Mutations in an antibody Fv against a Streptomyces effector-associated domain-containing protein

The target was an effector-associated domain-containing protein from an unclassified Streptomyces, possibly a single domain of it: MDDRDDDPSLRRGRGRPDHEWQRVVVQALTASPVLADRSARAMLVELVGDVLGRPVHLREQATVPLQFLELVRFCVREDGGLPALAHAVRTVAGDGLTADTVGEQVRKFLEAVAPGRAGER

The starting Fv, with heavy (H:) and light (L:) chains each numbered sequentially, was: VH: QVQLVQSGAEVKKPGSSVKVSCKASGGYVSFYIIGWVRQAPGQGLEWVGSVSFKDGTPNYARKFQGRVTITADKSSNIAYMELTSLRFEDTAVYYCAREMRFSISSDSKSYGAFLNVWGQGTTVTVSS VL: QSALTQPPSASGSPGQSVTISCTGTYNDVGLIKYVSWYQQHAGKVPKLMIFEVRYRQSGVPDRFSGSKSGNTASLTVSGLQAEDEADYYCSSYDPSTGAVVFGGGTKLTVL

Predicted starting complex, target first:
Amino acid sequence: MDDRDDDPSLRRGRGRPDHEWQRVVVQALTASPVLADRSARAMLVELVGDVLGRPVHLREQATVPLQFLELVRFCVREDGGLPALAHAVRTVAGDGLTADTVGEQVRKFLEAVAPGRAGER
Amino acid sequence: QVQLVQSGAEVKKPGSSVKVSCKASGGYVSFYIIGWVRQAPGQGLEWVGSVSFKDGTPNYARKFQGRVTITADKSSNIAYMELTSLRFEDTAVYYCAREMRFSISSDSKSYGAFLNVWGQGTTVTVSS
Amino acid sequence: QSALTQPPSASGSPGQSVTISCTGTYNDVGLIKYVSWYQQHAGKVPKLMIFEVRYRQSGVPDRFSGSKSGNTASLTVSGLQAEDEADYYCSSYDPSTGAVVFGGGTKLTVL
């Protein structure tokens, strides 16, 4: 099954992160010592839902990285999902490399797809 | 499901105090910030202040500084707002709400905040 | 007066679009960077509609949209329906004081 992410001629109206972007985010989440804990991962999913205003229900996956990929893909599809993910990671995992990496990747994605002028600073 | 349940209506005399409670449940309450918003009859929404369950840190709107105390009890998951030296103009519905301090980055200048879960409101009437 | 200025009223006929503005005061253009919008029907608790300028809460119809330009945030209600008649508040956060600020509110009437 071919992935349209690899076609440079397509213009993405709402934007879709490529596989490299998703890999970087999943790796950052997987590397977090805090998110190695199942209770912390449950908190993460619940906080994403809190931001969006509805419960998040994800299919259970066989491995932790696949479970993070399921969450990341859900957040890509939902309006406001990626900002919610970045916030939830910082809240649960605290300030540090994981939260900074996820926040950076989310910011890059949103700036690439957002209309108008990105905030300077 | 995050829920906020508030104490019942109060009738108070001018010069007295009122203490309204807000019980939080249904989520990881230790991460919550509880904001307090009031609305006088026929008027708009007015933020009073907030408290963090994490560390008990309050913030108060300048207008209420010196008359309001907002606290959080981690053991019971109850936040309180106490307003003293009540005046007739303090008659209002007082809401508690879960205040989300939203940031994608560690840059504090990029903070946003919004109130995504609201209690049912507590009517406080100040009359002689 | 609030640091966020809204018109006191707005109106439209069913099916039309209405835009409600929220402007930061003279000296704080950063205040509208992350505006949220609330709907309040008479006698009801406020409901968050839009967070972070443009993201809809789950269950909010896509005819509600948020935007900003310069020092003004806007809530646009397209395809206006009778149930959209309510008070609408913008809100923002001032990180220098730790305070949340609400606009004065806009009463939207459906004609």

All structures and binding effects described here were computed rather than measured.

The first mutant was H:M100I/H:R101E/L:Y55F. In CDR-H3, H:M100 lay against H87 (unprefixed residues are the target's), which H:R101 only grazed; in CDR-L2, L:Y55 covered D79, G80 and P83. In silico, the mutant looked like an upgrade, and it became the reference on which further mutations were made. H:I100 added V51, the other two positions kept their partners, and L:R56 gained a salt bridge to D79. Better hydrophobic packing may have helped, though the three mutations could not be separated here.

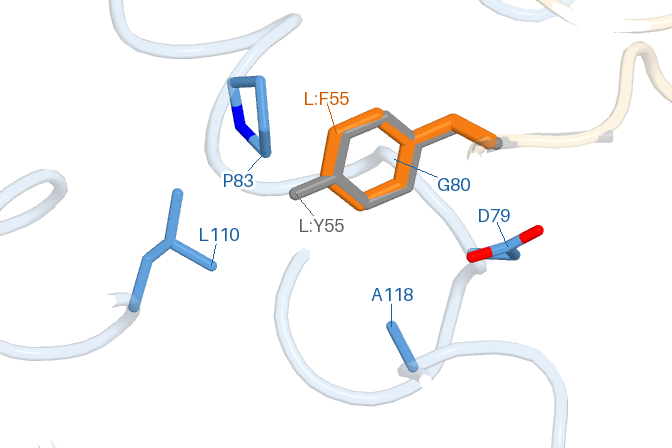
L:Y55F beside D79, G80, P83 and L110, with the old side chain gray, the new one orange and target residues blue. Throughout, dashed lines are the polar contacts of just the one model drawn; the description keeps to bonds found in a majority of the models.

H:F31V/H:F102I/L:F55L replaced three rings, which touched M43 and T91; P83, A84 and H87; and D79, G80 and P83, respectively. The predicted effect was a reduction in binding, so the reference stood. The Fv shifted on the target, H:V31 kept only T91, H:I102 lay on V51 and H87, and L:L55 kept only D79. The smaller side chains probably covered the surface less well, notably at P83.

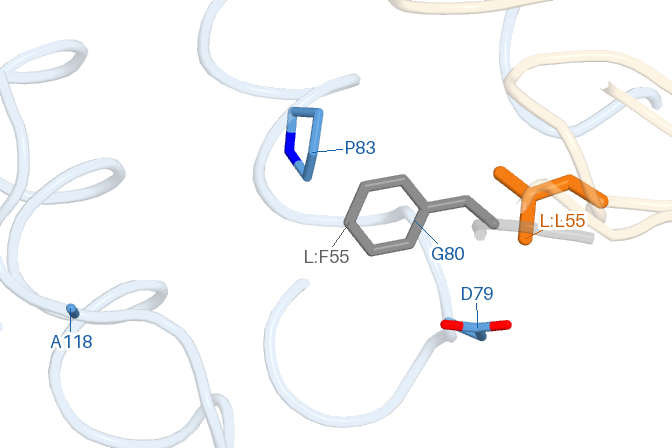
L:F55L near D79, G80 and P83.

L:S96K changed a CDR-L3 serine with no persistent target contact. Its computed effect on binding was null, and it was not kept. The lysine found no partner either, presumably being too far from the target.

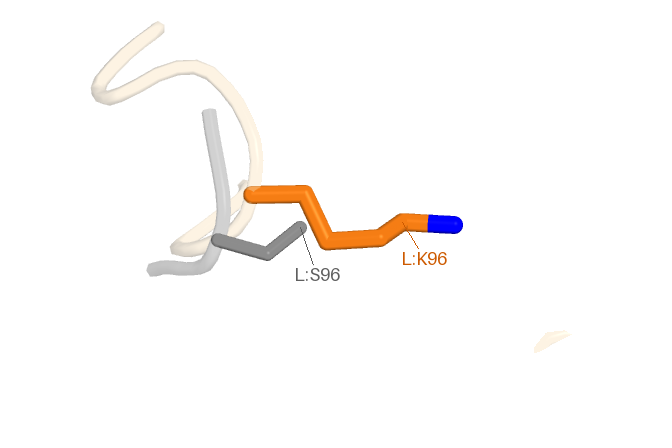
L:S96K, with no target residue near enough to be drawn.

H:G27R/H:S106W/H:Y111L altered a CDR-H1 glycine that grazed E46 and two CDR-H3 residues: a serine at the edge of R90 and D100, and a tyrosine without lasting contacts. On this prediction, the mutant would bind more weakly, and it was dropped. H:R27 rested on E46, H:W106 reached D100 and E104, and H:L111 stayed clear, while H:I100 lost V51. The added bulk against acidic residues may not have repaid that hydrophobic loss.

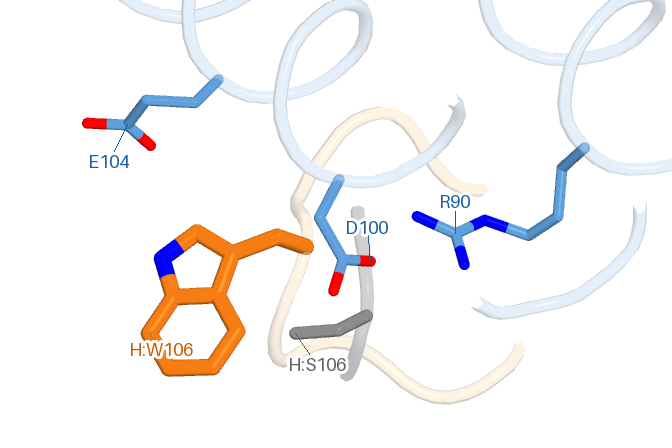
H:S106W among R90, D100 and E104.

H:F114M replaced a CDR-H3 ring that only brushed V51. The mutant was predicted to be a better binder and became the reference. Methionine settled against V51, perhaps because its flexible chain fitted where the rigid ring could not. Elsewhere, H:I104 gained R107 and H:S106 gained D95 and a backbone hydrogen bond to D100, although H:S105 lost one to R90.

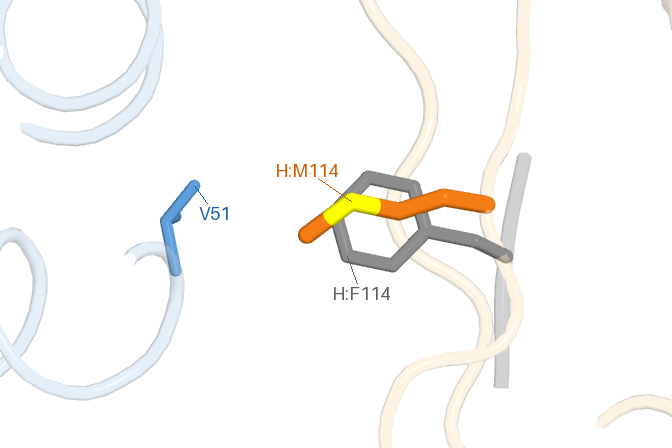
H:F114M next to V51.

In H:F31W/H:S103Y/H:S106W, the original phenylalanine touched M43, L47 and T91. Both serines hydrogen-bonded to R90, and H:S106 also bonded to D100 and the G96 backbone. These mutations greatly weakened modelled binding and were discarded. H:W31 lost L47, H:Y103 merely leaned on R90, H:W106 lay against R107, and H:I104 lost its backbone bond to R90. Trading a polar network for bulky rings was a likely cause.

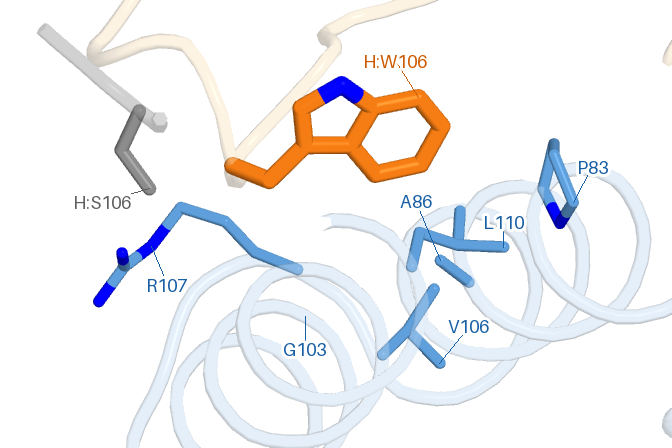
H:S106W, with the old binder laid onto the new pose, near P83, A86, G103, V106, R107 and L110.

L:F55Y restored the starting tyrosine over D79, G80 and P83. In silico it made little difference, and phenylalanine was retained. Both rings covered the same residues, which suggested that the hydroxyl mattered little and that the first mutant's gain came from the heavy chain.

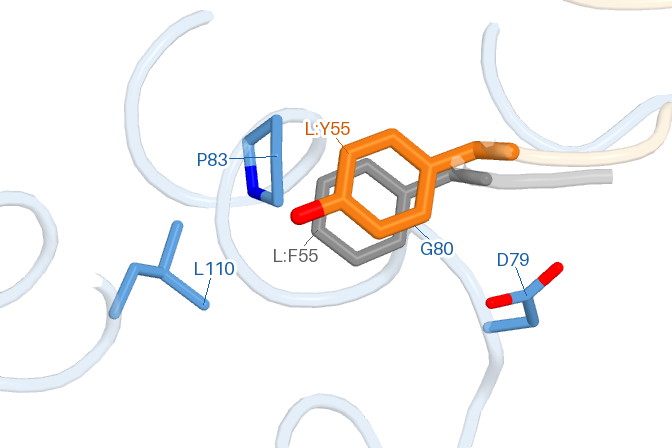
L:F55Y beside D79, G80, P83 and L110.

H:I104Y changed a CDR-H3 residue that touched R107 and hydrogen-bonded to R90 through its backbone. The predicted effect was an improvement, making this the reference. Tyrosine spread across A86, G103 and V106, while H:S103 gained a backbone bond to R90. The larger side chain probably filled this patch of small helical residues more completely.

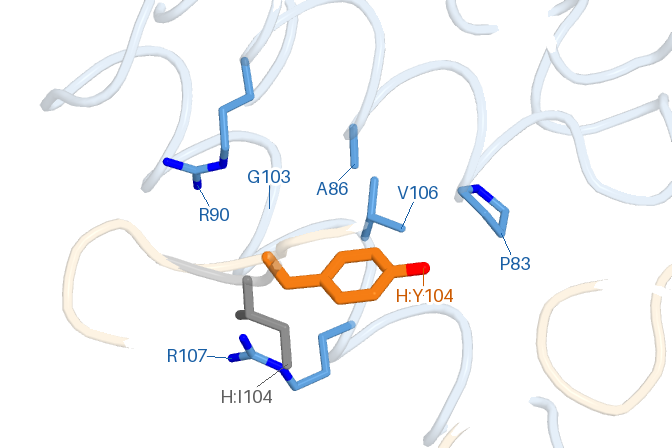
H:I104Y among P83, A86, R90, G103, V106 and R107.

H:Y28K/L:F51A/L:F55S removed three rings: H:Y28 in CDR-H1 lay on M43 and E46, framework L:F51 on V51 and G80, and L:F55 on D79, G80, P83 and L110. The computed effect on binding was strongly unfavorable, leaving the reference in place. H:K28 kept only M43, L:A51 had no stable contact, and L:S55 scarcely reached D79 and G80. Stripping the light chain of this hydrophobic surface plausibly drove the decline.

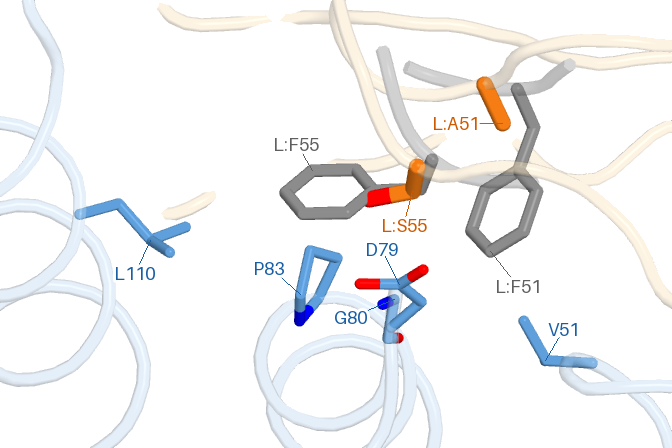
L:F55S and L:F51A near V51, D79, G80, P83 and L110.

H:Y28K/H:S103E again replaced the tyrosine on M43 and E46, together with the serine whose backbone bonded to R90. On this prediction, binding would be stronger, and both mutations were carried forward. H:K28 touched only M43. H:E103 kept the backbone bond and added packing and a salt bridge with R90, despite the like charge of nearby D95, while H:Y104 gained P83, L110 and a backbone bond to E104. Charge pairing was a plausible explanation, though neither mutation was tested alone.

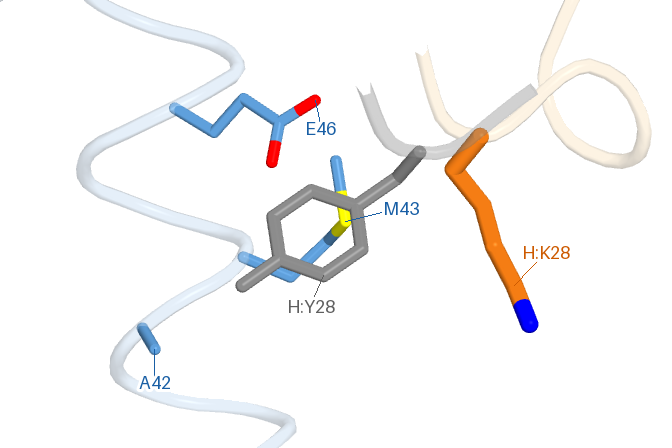
H:Y28K beside A42, M43 and E46.

H:I100S replaced the isoleucine lying against V51 and H87. The mutant was predicted to be a far poorer binder and was set aside. Serine lost V51 and hardly met H87; further along the loop, H:Y104 lost L110 and H:S110 lost R107 and E111. A small polar residue probably left a gap that loosened CDR-H3.

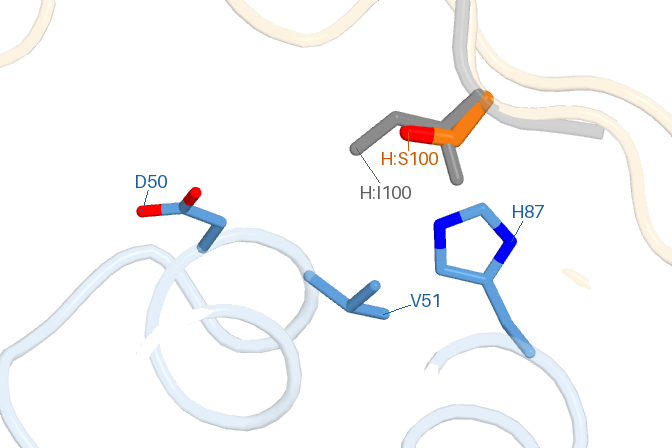
H:I100S near D50, V51 and H87.

H:I100M returned the same residue, still on V51 and H87 in the reference, to its starting identity. This weakened modelled binding, so isoleucine stayed. Methionine touched both partners and D50 as well, but the H:E103 salt bridge to R90 and an L:Y34 hydrogen bond to E111 disappeared. The local contacts did not explain the decline; the stiffer, branched isoleucine may have positioned the loop better.

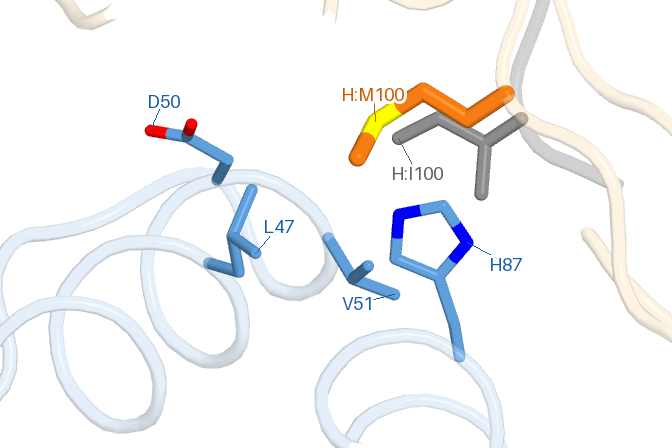
H:I100M among L47, D50, V51 and H87.

H:Y104F/H:S110G removed a hydroxyl-bearing pair from CDR-H3. The tyrosine touched P83, A86, V106, R107 and L110, with a backbone bond to E104; the serine touched R107 and hydrogen-bonded to E111. In silico, this looked like a major downgrade, and it was not kept. H:F104 lay on P83, A86 and G103 and bonded to R90 through its backbone, H:G110 lost contact, and the H:E103 salt bridge broke. Either mutation could have loosened the hold on the helix running from E104 to E111.

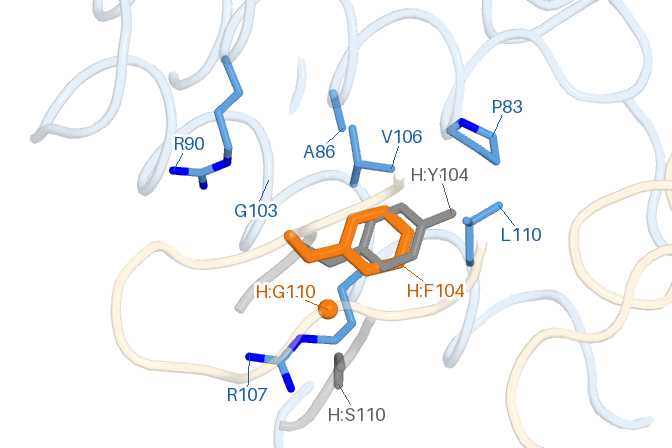
H:Y104F and H:S110G near P83, A86, R90, G103, V106, R107 and L110.

H:Y104T changed that tyrosine alone, at its place between P83, A86, V106, R107 and L110. The predicted effect was a large reduction in binding, and tyrosine was retained. Threonine only skimmed G103, E104 and R107, the Fv shifted, and H:S110 lost both partners. The short side chain apparently could not span the patch.

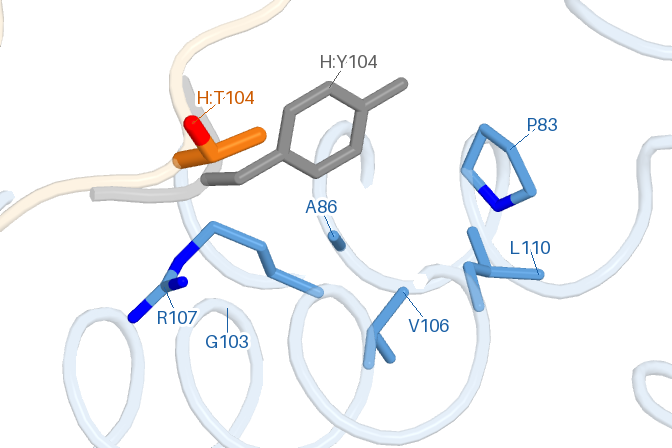
H:Y104T among P83, A86, G103, V106, R107 and L110.

The best design overall carried H:Y28K/H:M100I/H:R101E/H:S103E/H:I104Y/H:F114M/L:Y55F and was predicted to bind far better than the starting Fv, with a confidently modelled interface. Its sequence was: VH: QVQLVQSGAEVKKPGSSVKVSCKASGGKVSFYIIGWVRQAPGQGLEWVGSVSFKDGTPNYARKFQGRVTITADKSSNIAYMELTSLRFEDTAVYYCAREIEFEYSSDSKSYGAMLNVWGQGTTVTVSS VL: QSALTQPPSASGSPGQSVTISCTGTYNDVGLIKYVSWYQQHAGKVPKLMIFEVRFRQSGVPDRFSGSKSGNTASLTVSGLQAEDEADYYCSSYDPSTGAVVFGGGTKLTVL

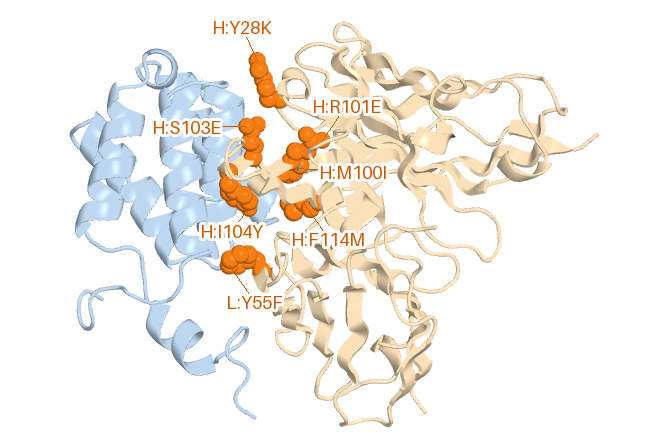
The final complex, with the target pale blue, the binder pale orange and side chains that differ from the start as orange spheres.

For this target, the predictions favored close hydrophobic packing around V51, P83 and H87, with polar partners alongside. Single mutations supported branched isoleucine at H:100 on V51 and H87, flexible methionine at H:114 on V51, and a large tyrosine at H:104 reaching from P83 and A86 to V106, R107 and L110. Either phenylalanine or tyrosine suited L:55 over D79, G80 and P83. Combined mutations suggested, less firmly, keeping phenylalanine at H:31, H:102 and L:51, glutamate at H:103 for R90, and serine at H:110 for E111. The H:R98 salt bridge to D50 and the L:S58 backbone bond to L52 appeared in both starting and final models but were not tested.

The predictions disfavored small polar residues at H:100 or H:104, as well as combinations that removed several interface rings or put tryptophan at H:106. Adding a charge at L:96, away from the target, offered no predicted benefit.